The target is a nematode protein containing a lamin tail domain (LTD), an immunoglobulin-like fold best known from the nuclear lamins. The binder is a 116-residue nanobody.

Target sequence: MNLKTMRVVKGETSSRQSYQRSAKGNVSILEASPEGKYIVIENTHRSKEENIGEWKLKRRIDGKRDIVYTLPHNFVLRPMARLKIWARNQGGLHAPPDQLVYDGEESFGVGSNVHTILYNKEGEERAACIQRSSQTAA

Starting nanobody: QLQLVESGGGLVQAGGSLRLSCTASGSVAYMGWFRQGPGKEREFVAVIQIEVPVTYYVDSVKGRFTISRDNAKNTLYLQMNSLKSEDTAVYYCAARGEYAGGYDYWGKGTRVTVSS

Folding the sequences together gives this model.
């Protein structure tokens, strides 16, 4: 059986950053703001909902600094739905189920080599967005 | 045109209880409560998903407030227990459709004042 469980998307931003996104199943990281303002998670299945409650979103900046966000208990991501998770004070509104505000920090971090990874409750990687800058920021 | 009508606001002593109601004139996918305290921005309080009874609460009200719905009466409730002066606000009923990107329908609000 050739069940394909991983998708990989590559691209480039106008700020000379390259990225690679991957997912194992229906929940993916659609976007991770390179400025660290927000992260967007999507359920790509057209009919199945996904309970992503207590999943963890880990952002590792240049191999040195980790920022970890834990999703609320029993958070259900409806078919085709998108969830935007804002850093604190970045202009987001905390309004489930569409938007959440991470109250821990004012940024998800900025760097030259940034890994954003989504883990399920069991600690298994379910999605990733890897971002690399071809130039030094600043 | 969906209409949301709140009721149940009033003056209550700290430690007391109050139940807010909101009647919707039609079908929605999510109904919930926001509040705006004196000199503050409007903030999320609680929401319930109608077809799959999933609830979300702001941390400051967990364990004290309970959101529920009577489907036969198309009515949303917010049971508020152990009230604090910080809970003083105008409480707004809000609703959205299944595929909306946010809350598009709002009531006029009902005032809750918690006296010490």
């Amino acid at each position: 059986m050739n069940l394909k469980t991983m998708r990989v998307v590559k691209g480039e931003t106008s700020s000379r950053q390259s990225y690679q996104r991957s997912a194992k199943g229906n929940v993916s990281i659609l976007e991770a703001s390179p400025e660290g303002k927000y992260i967007v998670i999507e359920n790509t299945h057209r009919s199945k909902e996904e309970n992503i409650g207590e999943w963890k979103l880990k952002r590792r900046i240049d191999g040195k600094r980790d920022i970890v966000y834990t999703l609320p208990h029993n958070f259900v991501l409806r078919p085709m739905a998108r969830l935007k998770i804002w850093a604190r004070n970045q202009g987001g509104l905390h309004a489930p189920p569409d938007q959440l505000v991470y109250d821990g920090e004012e940024s998800f971090g900025v760097g030259s080599n940034v890994h954003t990874i989504l883990y399920n409750k069991e600690g298994e990687e379910r999605a990733a967005c890897i971002q690399r800058s071809s130039q030094t920021a600043a | 045109q969906l209409q949301l009508v709140e009721s149940g606001g009033g003056l209550v002593q700290a430690g007391g209880s109050l139940r807010l109601s909101c009647t919707a004139s039609g079908s929605v996918a999510y109904m919930g409560w926001f509040r705006q305290g004196p000199g503050k921005e409007r903030e999320f309080v609680a929401v319930i998903q109608i077809e799959v009874p999933v609830t979300y609460y702001v941390d400051s009200v967990k364990g004290r407030f309970t959101i529920s719905r009577d489907n036969a009466k198309n009515t949303l409730y917010l049971q508020m227990n152990s009230l604090k002066s910080e809970d003083t606000a105008v409480y707004y009923c809000a609703a959205r459709g299944e595929y909306a990107g946010g809350y598009d329908y709002w009531g006029k609000g009902t005032r809750v004042t918690v006296s010490s």

Numbering runs sequentially along each chain and follows no antibody scheme. The site consists mostly of target loops, with Asn74, Phe75, Val76 and Arg78 in one stretch, His94, Ala95, Pro96 and Pro97 in another, and Glu49 nearby. Asp98 sits in a strand.

In the starting nanobody, Tyr56 lies against target Phe75 and Pro96 and hydrogen-bonds to the backbone of Val76. Binder Val54, Phe44 and Tyr30 rest on target Val76, Pro96 and Pro97, respectively, and binder Tyr103 hydrogen-bonds to the Pro96 backbone. Salt bridges join binder Arg96 to target Asp98 and binder Glu98 to target Arg78.

All structures and all verdicts on binding are computed, with nothing measured. Each trial is made from and compared with the parent sequence, meaning the best design up to that point.

## Trial 1: positions 56, 96 and 102

The combination p.Tyr56Phe + p.Arg96Thr + p.Gly102Glu is predicted to be strongly deleterious. The variant cannot be placed reliably on the target, so only the old contacts offer clues. Phenylalanine lacks the hydroxyl for bonding to the target Val76 backbone, threonine cannot form the salt bridge with target Asp98, and glutamate may be repelled by that same aspartate. Any of these could contribute.

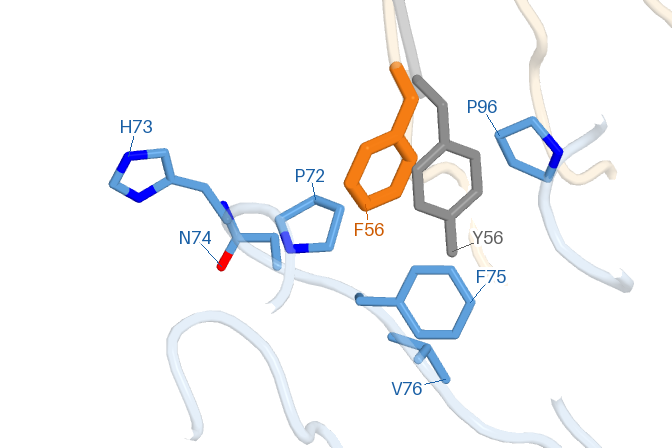
Binder p.Tyr56Phe laid onto the parent pose near target Phe75, Val76 and Pro96, with the old side chain gray, the new one orange and target residues blue. Dashes in these pictures mark polar contacts in a single prediction; the text follows the consensus of the predictions, so the two can differ.

## Trial 2: positions 47, 54 and 103

With p.Val47Tyr + p.Val54Tyr + p.Tyr103Leu, the modelled interaction gets much weaker, and no trustworthy complex emerges. In the parent sequence, Val47 grazes target Pro96 and Val54 sits against target Val76, where tyrosines may be too bulky. Leucine also has no polar group to take over the hydrogen bond from Tyr103 to the target backbone.

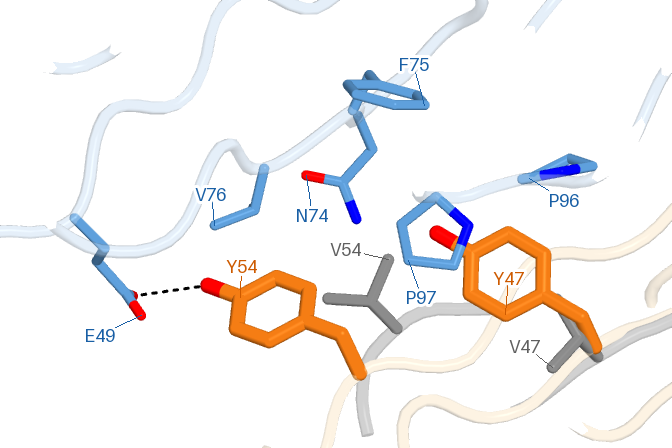
Binder p.Val54Tyr and p.Val47Tyr with target Asn74, Val76, Pro96 and Pro97.

## Trial 3: position 96

Predicted affinity is much higher with p.Arg96Met, which is carried forward. Arginine lay against target Pro97 and paired with Asp98, while methionine gives up the salt bridge and packs against both residues. Binder Tyr30 also gains contact with target Arg78, and binder Phe34 and Phe44 with target Ala95. A flexible, nonpolar side chain probably suits this proline-rich surface because it avoids the cost of partly burying a charge.

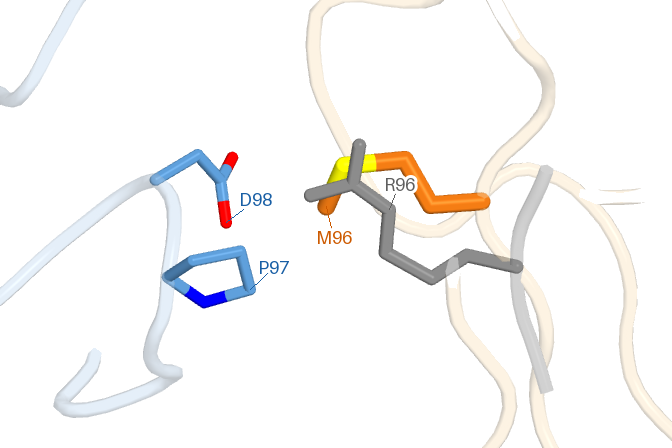
Binder p.Arg96Met beside target Pro97 and Asp98.

## Trial 4: positions 56, 98 and 103

Together, p.Tyr56Leu + p.Glu98Arg + p.Tyr103Phe lower predicted affinity sharply and leave the binding geometry uncertain. The tyrosines lose the hydroxyls suited to bonding with the target backbone at Val76 and Pro96. Meanwhile, the binder's acidic partner for target Arg78 becomes positive, which could turn attraction into repulsion. The trial cannot separate these effects.

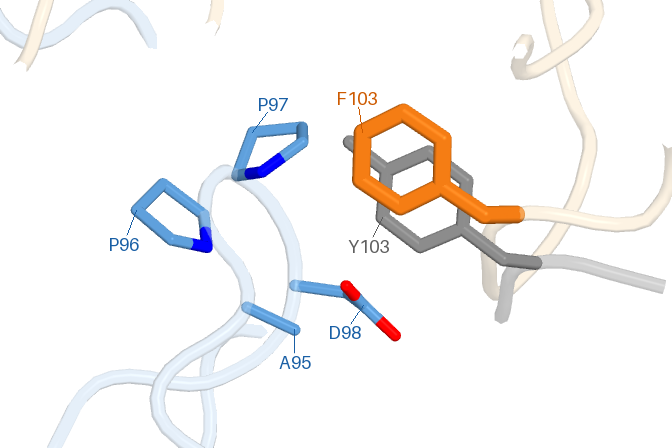
Binder p.Tyr103Phe with target Ala95, Pro96, Pro97 and Asp98.

## Trial 5: position 30

The replacement p.Tyr30Trp makes the modelled interaction much weaker. Tyrosine spans target Arg78 and Pro97, but tryptophan keeps only Pro97. Binder Gln49 also loses its hydrogen bond to target Glu49 and its contact with Arg78, and binder Phe44 parts from target Ala95. The larger ring seems to disturb the fit well beyond its own position.

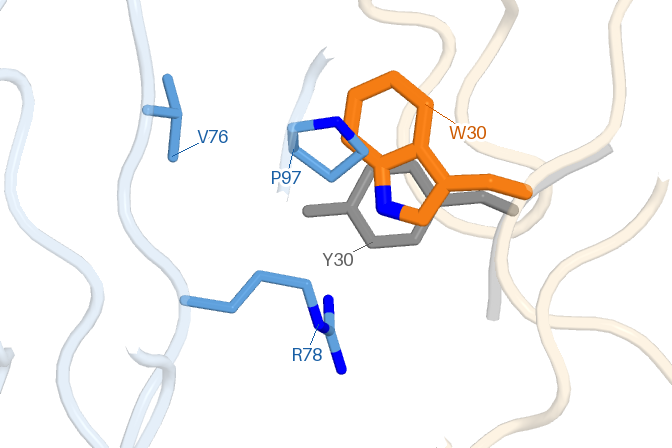
Binder p.Tyr30Trp among target Val76, Arg78 and Pro97.

## Trial 6: position 54

A large drop in predicted affinity follows p.Val54Ala. Valine rests on target Val76, whereas alanine only brushes target Asn74. Elsewhere, binder Tyr30 gains a hydrogen bond to the Val76 backbone, and binder Glu51 pairs with target Arg78 while approaching the like-charged target Glu49. These polar contacts apparently cannot make up for the lost hydrophobic packing.

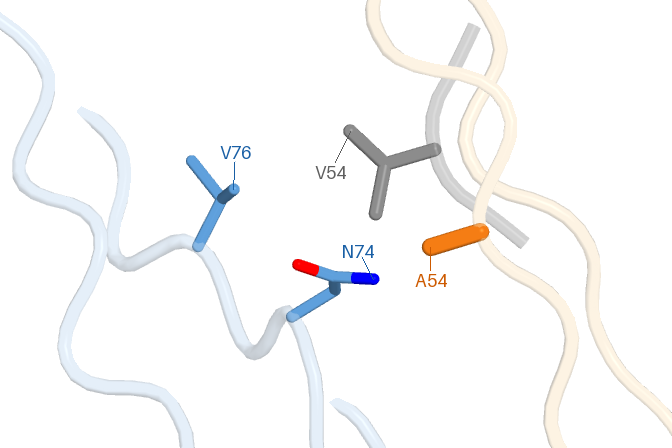
Binder p.Val54Ala next to target Asn74 and Val76.

## Trial 7: positions 49, 53 and 100

The set p.Gln49Asp + p.Pro53Gly + p.Ala100Arg is predicted to be beneficial, and all three enter the parent sequence. Binder Gln49 hydrogen-bonded to target Glu49 and leaned on Arg78, while Asp49 forms a salt bridge with that arginine. Binder position 53 has no lasting target contact before or after. Unlike alanine, Arg100 reaches target Met80, touching it and bonding to its backbone, though it also nears the positive target Arg82. Binder Tyr103 loses its packing on target Pro96 and Pro97. The salt bridge is a plausible source of the gain, but no replacement is tested alone.

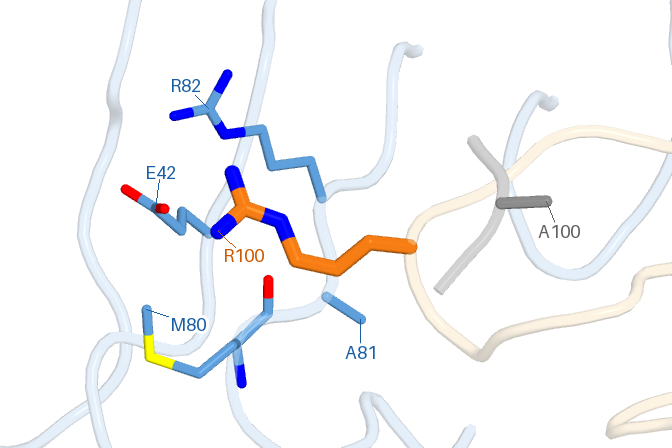
Binder p.Ala100Arg, with the old binder laid onto the new pose, near target Glu42, Met80 and Arg82.

## Trial 8: position 102

Introducing p.Gly102Arg leaves predicted affinity much lower. Like glycine, arginine makes only glancing contact with target Asp98, so the opposite charges yield no salt bridge. Binder Arg100 loses its bond to the target Met80 backbone and moves away from target Arg82. A side chain here may reshape a binder loop that relies on the flexibility of glycine.

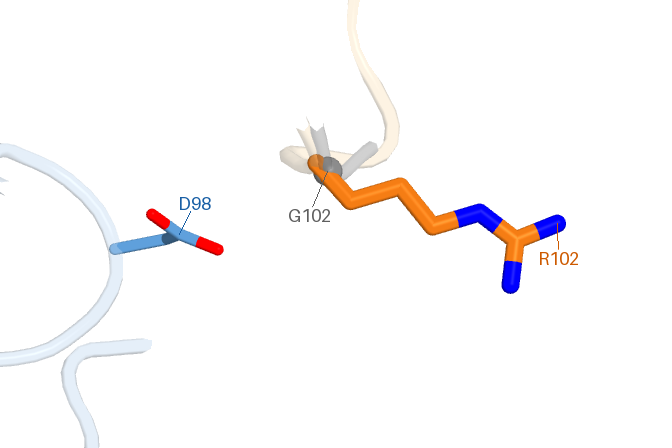
Binder p.Gly102Arg near target Asp98.

## Trial 9: position 103

On its own, p.Tyr103Glu is predicted to be highly deleterious, and the nanobody finds no dependable position on the target. Tyrosine lay against target Ala95 and hydrogen-bonded to the backbone of Pro96. Glutamate has neither the ring nor a hydrogen-bond donor in its side chain, and its charge may be unwelcome near target Asp98.

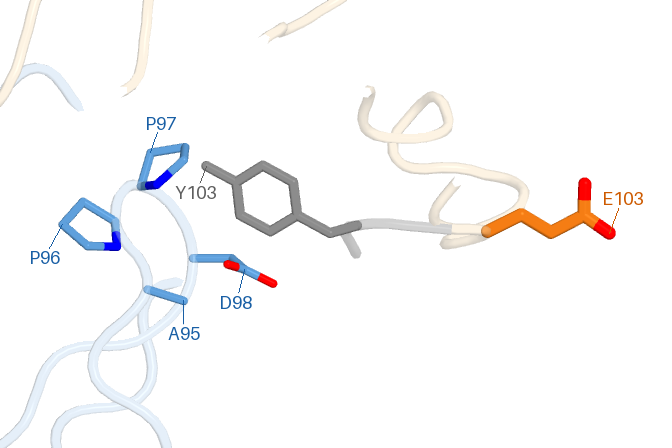
Binder p.Tyr103Glu laid onto the parent pose beside target Ala95, Pro96, Pro97 and Asp98.

## Trial 10: position 47

The modelled interaction gets far weaker with p.Val47Met. Valine hardly reaches target Pro96 and Pro97, while methionine packs against both. Binder Tyr103 also regains those prolines and binder Val54 reaches target Asn74, although binder Phe44 loses target Ala95. These contacts do not explain so large a decline, and they show that added packing need not improve the prediction.

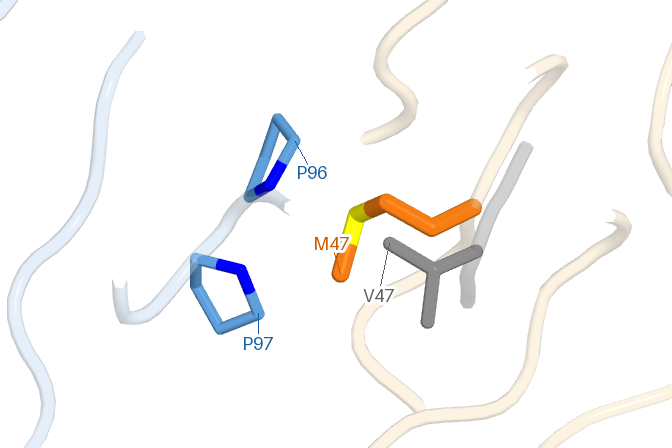
Binder p.Val47Met facing target Pro96 and Pro97.

## Trial 11: position 99

The replacement p.Tyr99Ser is predicted to be roughly neutral, so the parent sequence keeps tyrosine. Serine still lies against target Arg78 but lacks the hydrogen bond that tyrosine made to it. Binder Tyr103 gains packing on target Pro96, and binder Arg100 loses its bond to the target Met80 backbone. Neither the ring nor the hydrogen bond at position 99 appears essential.

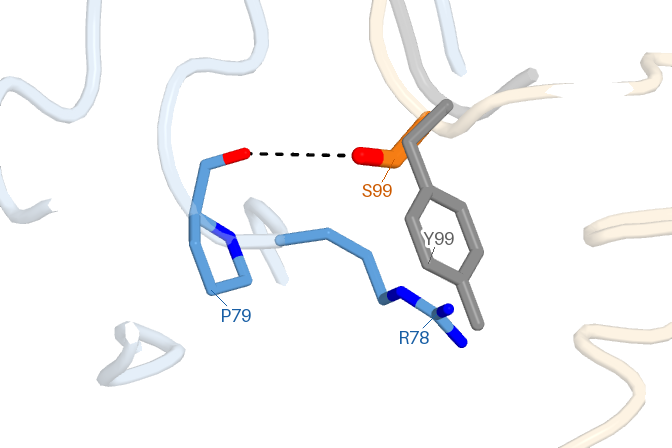
Binder p.Tyr99Ser alongside target Arg78 and Pro79.

## Trial 12: position 52

With p.Val52Leu, the modelled interaction gets stronger, and the variant becomes the parent sequence. Valine only skims target Arg78, whereas the longer leucine settles against target Glu49, perhaps using the nonpolar part of that side chain. Binder Arg100 loses both its bond to the target Met80 backbone and its closeness to target Arg82, which suggests that this bond is dispensable.

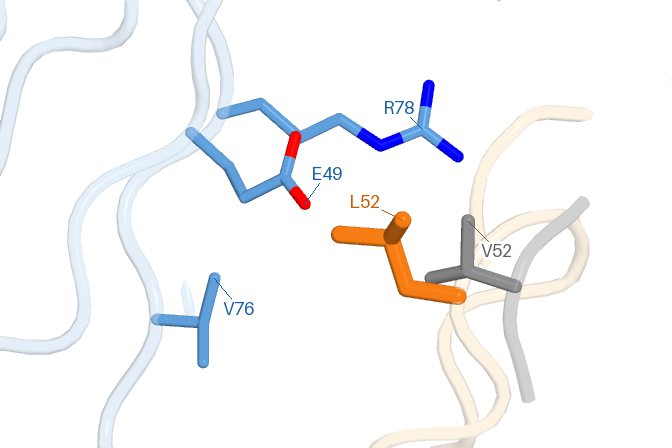
Binder p.Val52Leu with target Glu49, Val76 and Arg78.

## Trial 13: position 50

Predicted affinity is essentially unchanged by p.Ile50Val, which is not kept. Either side chain makes only marginal contact with target Arg78. Trimming a carbon from a branched, nonpolar residue at the fringe of the interface probably changes little that the target encounters.

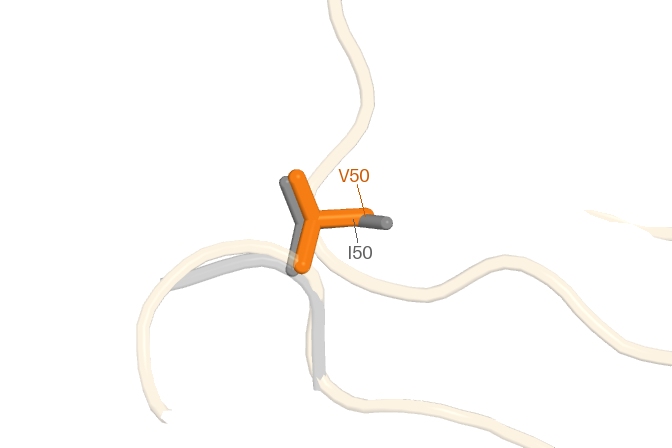
Binder p.Ile50Val, with no target residue close enough to be drawn.

## Trial 14: positions 52, 54 and 56

Combining p.Leu52Tyr + p.Val54Trp + p.Tyr56Thr gives much lower predicted affinity and no credible docking. Large aromatic rings may crowd the places where binder Leu52 and Val54 met target Glu49 and Val76. Threonine is probably too short to reproduce either the packing of Tyr56 on target Phe75 and Pro96 or its bond to the Val76 backbone. The share of each replacement is unknown.

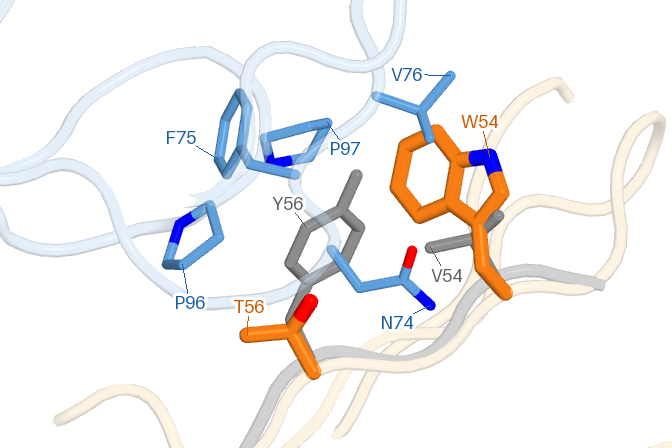
Binder p.Tyr56Thr and p.Val54Trp laid onto the parent pose near target Asn74, Phe75, Val76 and Pro96.

## Trial 15: positions 29, 49 and 56

For p.Ala29Val + p.Asp49Glu + p.Tyr56Thr, the predicted effect is severely deleterious, and the arrangement of the complex is unresolved. In the parent sequence, the backbone of Ala29 and the carboxylate of Asp49 both hold target Arg78, and larger side chains could upset that geometry. The loss of Tyr56 might equally account for the result, so the tolerance of positions 29 and 49 stays open.

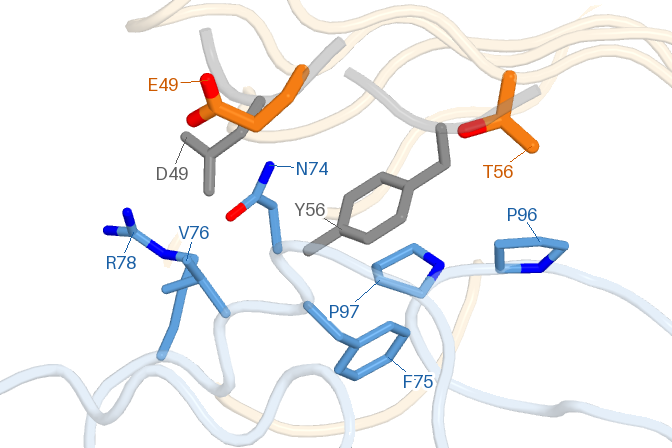
Binder p.Tyr56Thr and p.Asp49Glu with target Phe75, Val76, Arg78 and Pro96.

## Trial 16: position 102

The modelled interaction gets weaker with p.Gly102Tyr. In the current parent sequence, the glycine backbone hydrogen-bonds to target Asp98, a residue that tyrosine scarcely contacts. Taken with the arginine result, this suggests that the binder loop approaches the target best with no side chain here.

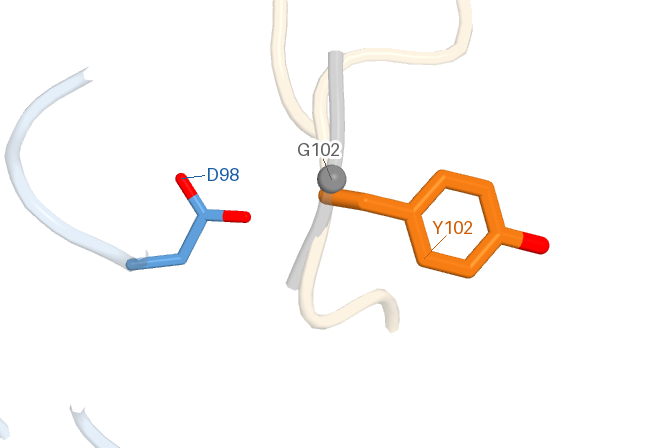
Binder p.Gly102Tyr beside target Asp98.

## Trial 17: position 30

Predicted affinity falls steeply with p.Tyr30Arg, and no binding mode can be assigned with confidence. The tyrosine ring lay against target Arg78 and Pro97. Arginine removes that aromatic surface and would put a positive charge beside the target's own, and either change could be costly.

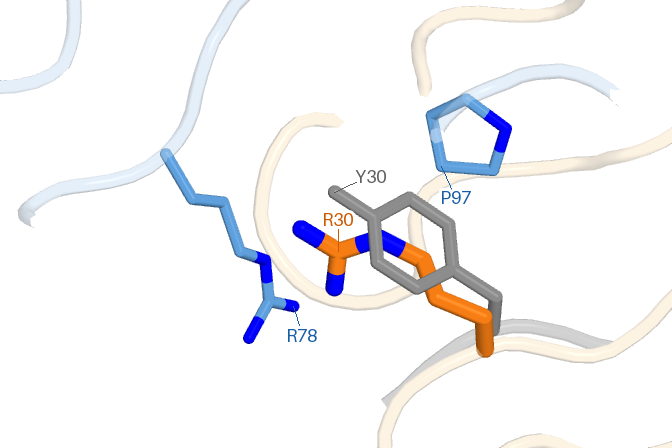
Binder p.Tyr30Arg laid onto the parent pose near target Arg78 and Pro97.

## The resulting design

The best design is the one from trial 12, carrying p.Gln49Asp + p.Val52Leu + p.Pro53Gly + p.Arg96Met + p.Ala100Arg. Its predicted affinity is much higher than that of the starting nanobody, and its interface is modelled with confidence.

Final nanobody: QLQLVESGGGLVQAGGSLRLSCTASGSVAYMGWFRQGPGKEREFVAVIDIELGVTYYVDSVKGRFTISRDNAKNTLYLQMNSLKSEDTAVYYCAAMGEYRGGYDYWGKGTRVTVSS

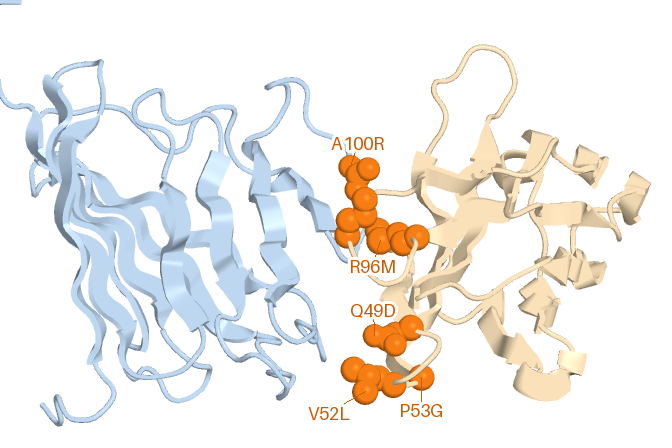
The whole final complex, with the target pale blue, the binder pale orange and the side chains that differ from the start as orange spheres.

## What the target asks of a binder

Over target His94 to Pro97, the predictions favor a nonpolar and aromatic surface, supplied by binder Tyr30, Phe34, Phe44, Met96 and Tyr103. Methionine at 96 is the clearest gain, even though it costs a salt bridge. They also favor medium-sized aliphatic residues, with binder Val54 on target Val76 and binder Leu52 on target Glu49.

Binder Tyr56 and Tyr103 combine packing with hydrogen bonds to the target backbone and look worth keeping, although Tyr56 is only ever replaced alongside other residues. Target Arg78 is met by the binder's acidic Asp49 and Glu51, the Ala29 backbone and the Tyr30 ring, while target Asp98 pairs with the backbone of binder Gly102.

Binder positions 50 and 99 tolerate the smaller residues tried. The predictions argue against tryptophan or arginine at 30, more bulk at 47, alanine and possibly large aromatics at 54, an added side chain at 102, and glutamate at 103.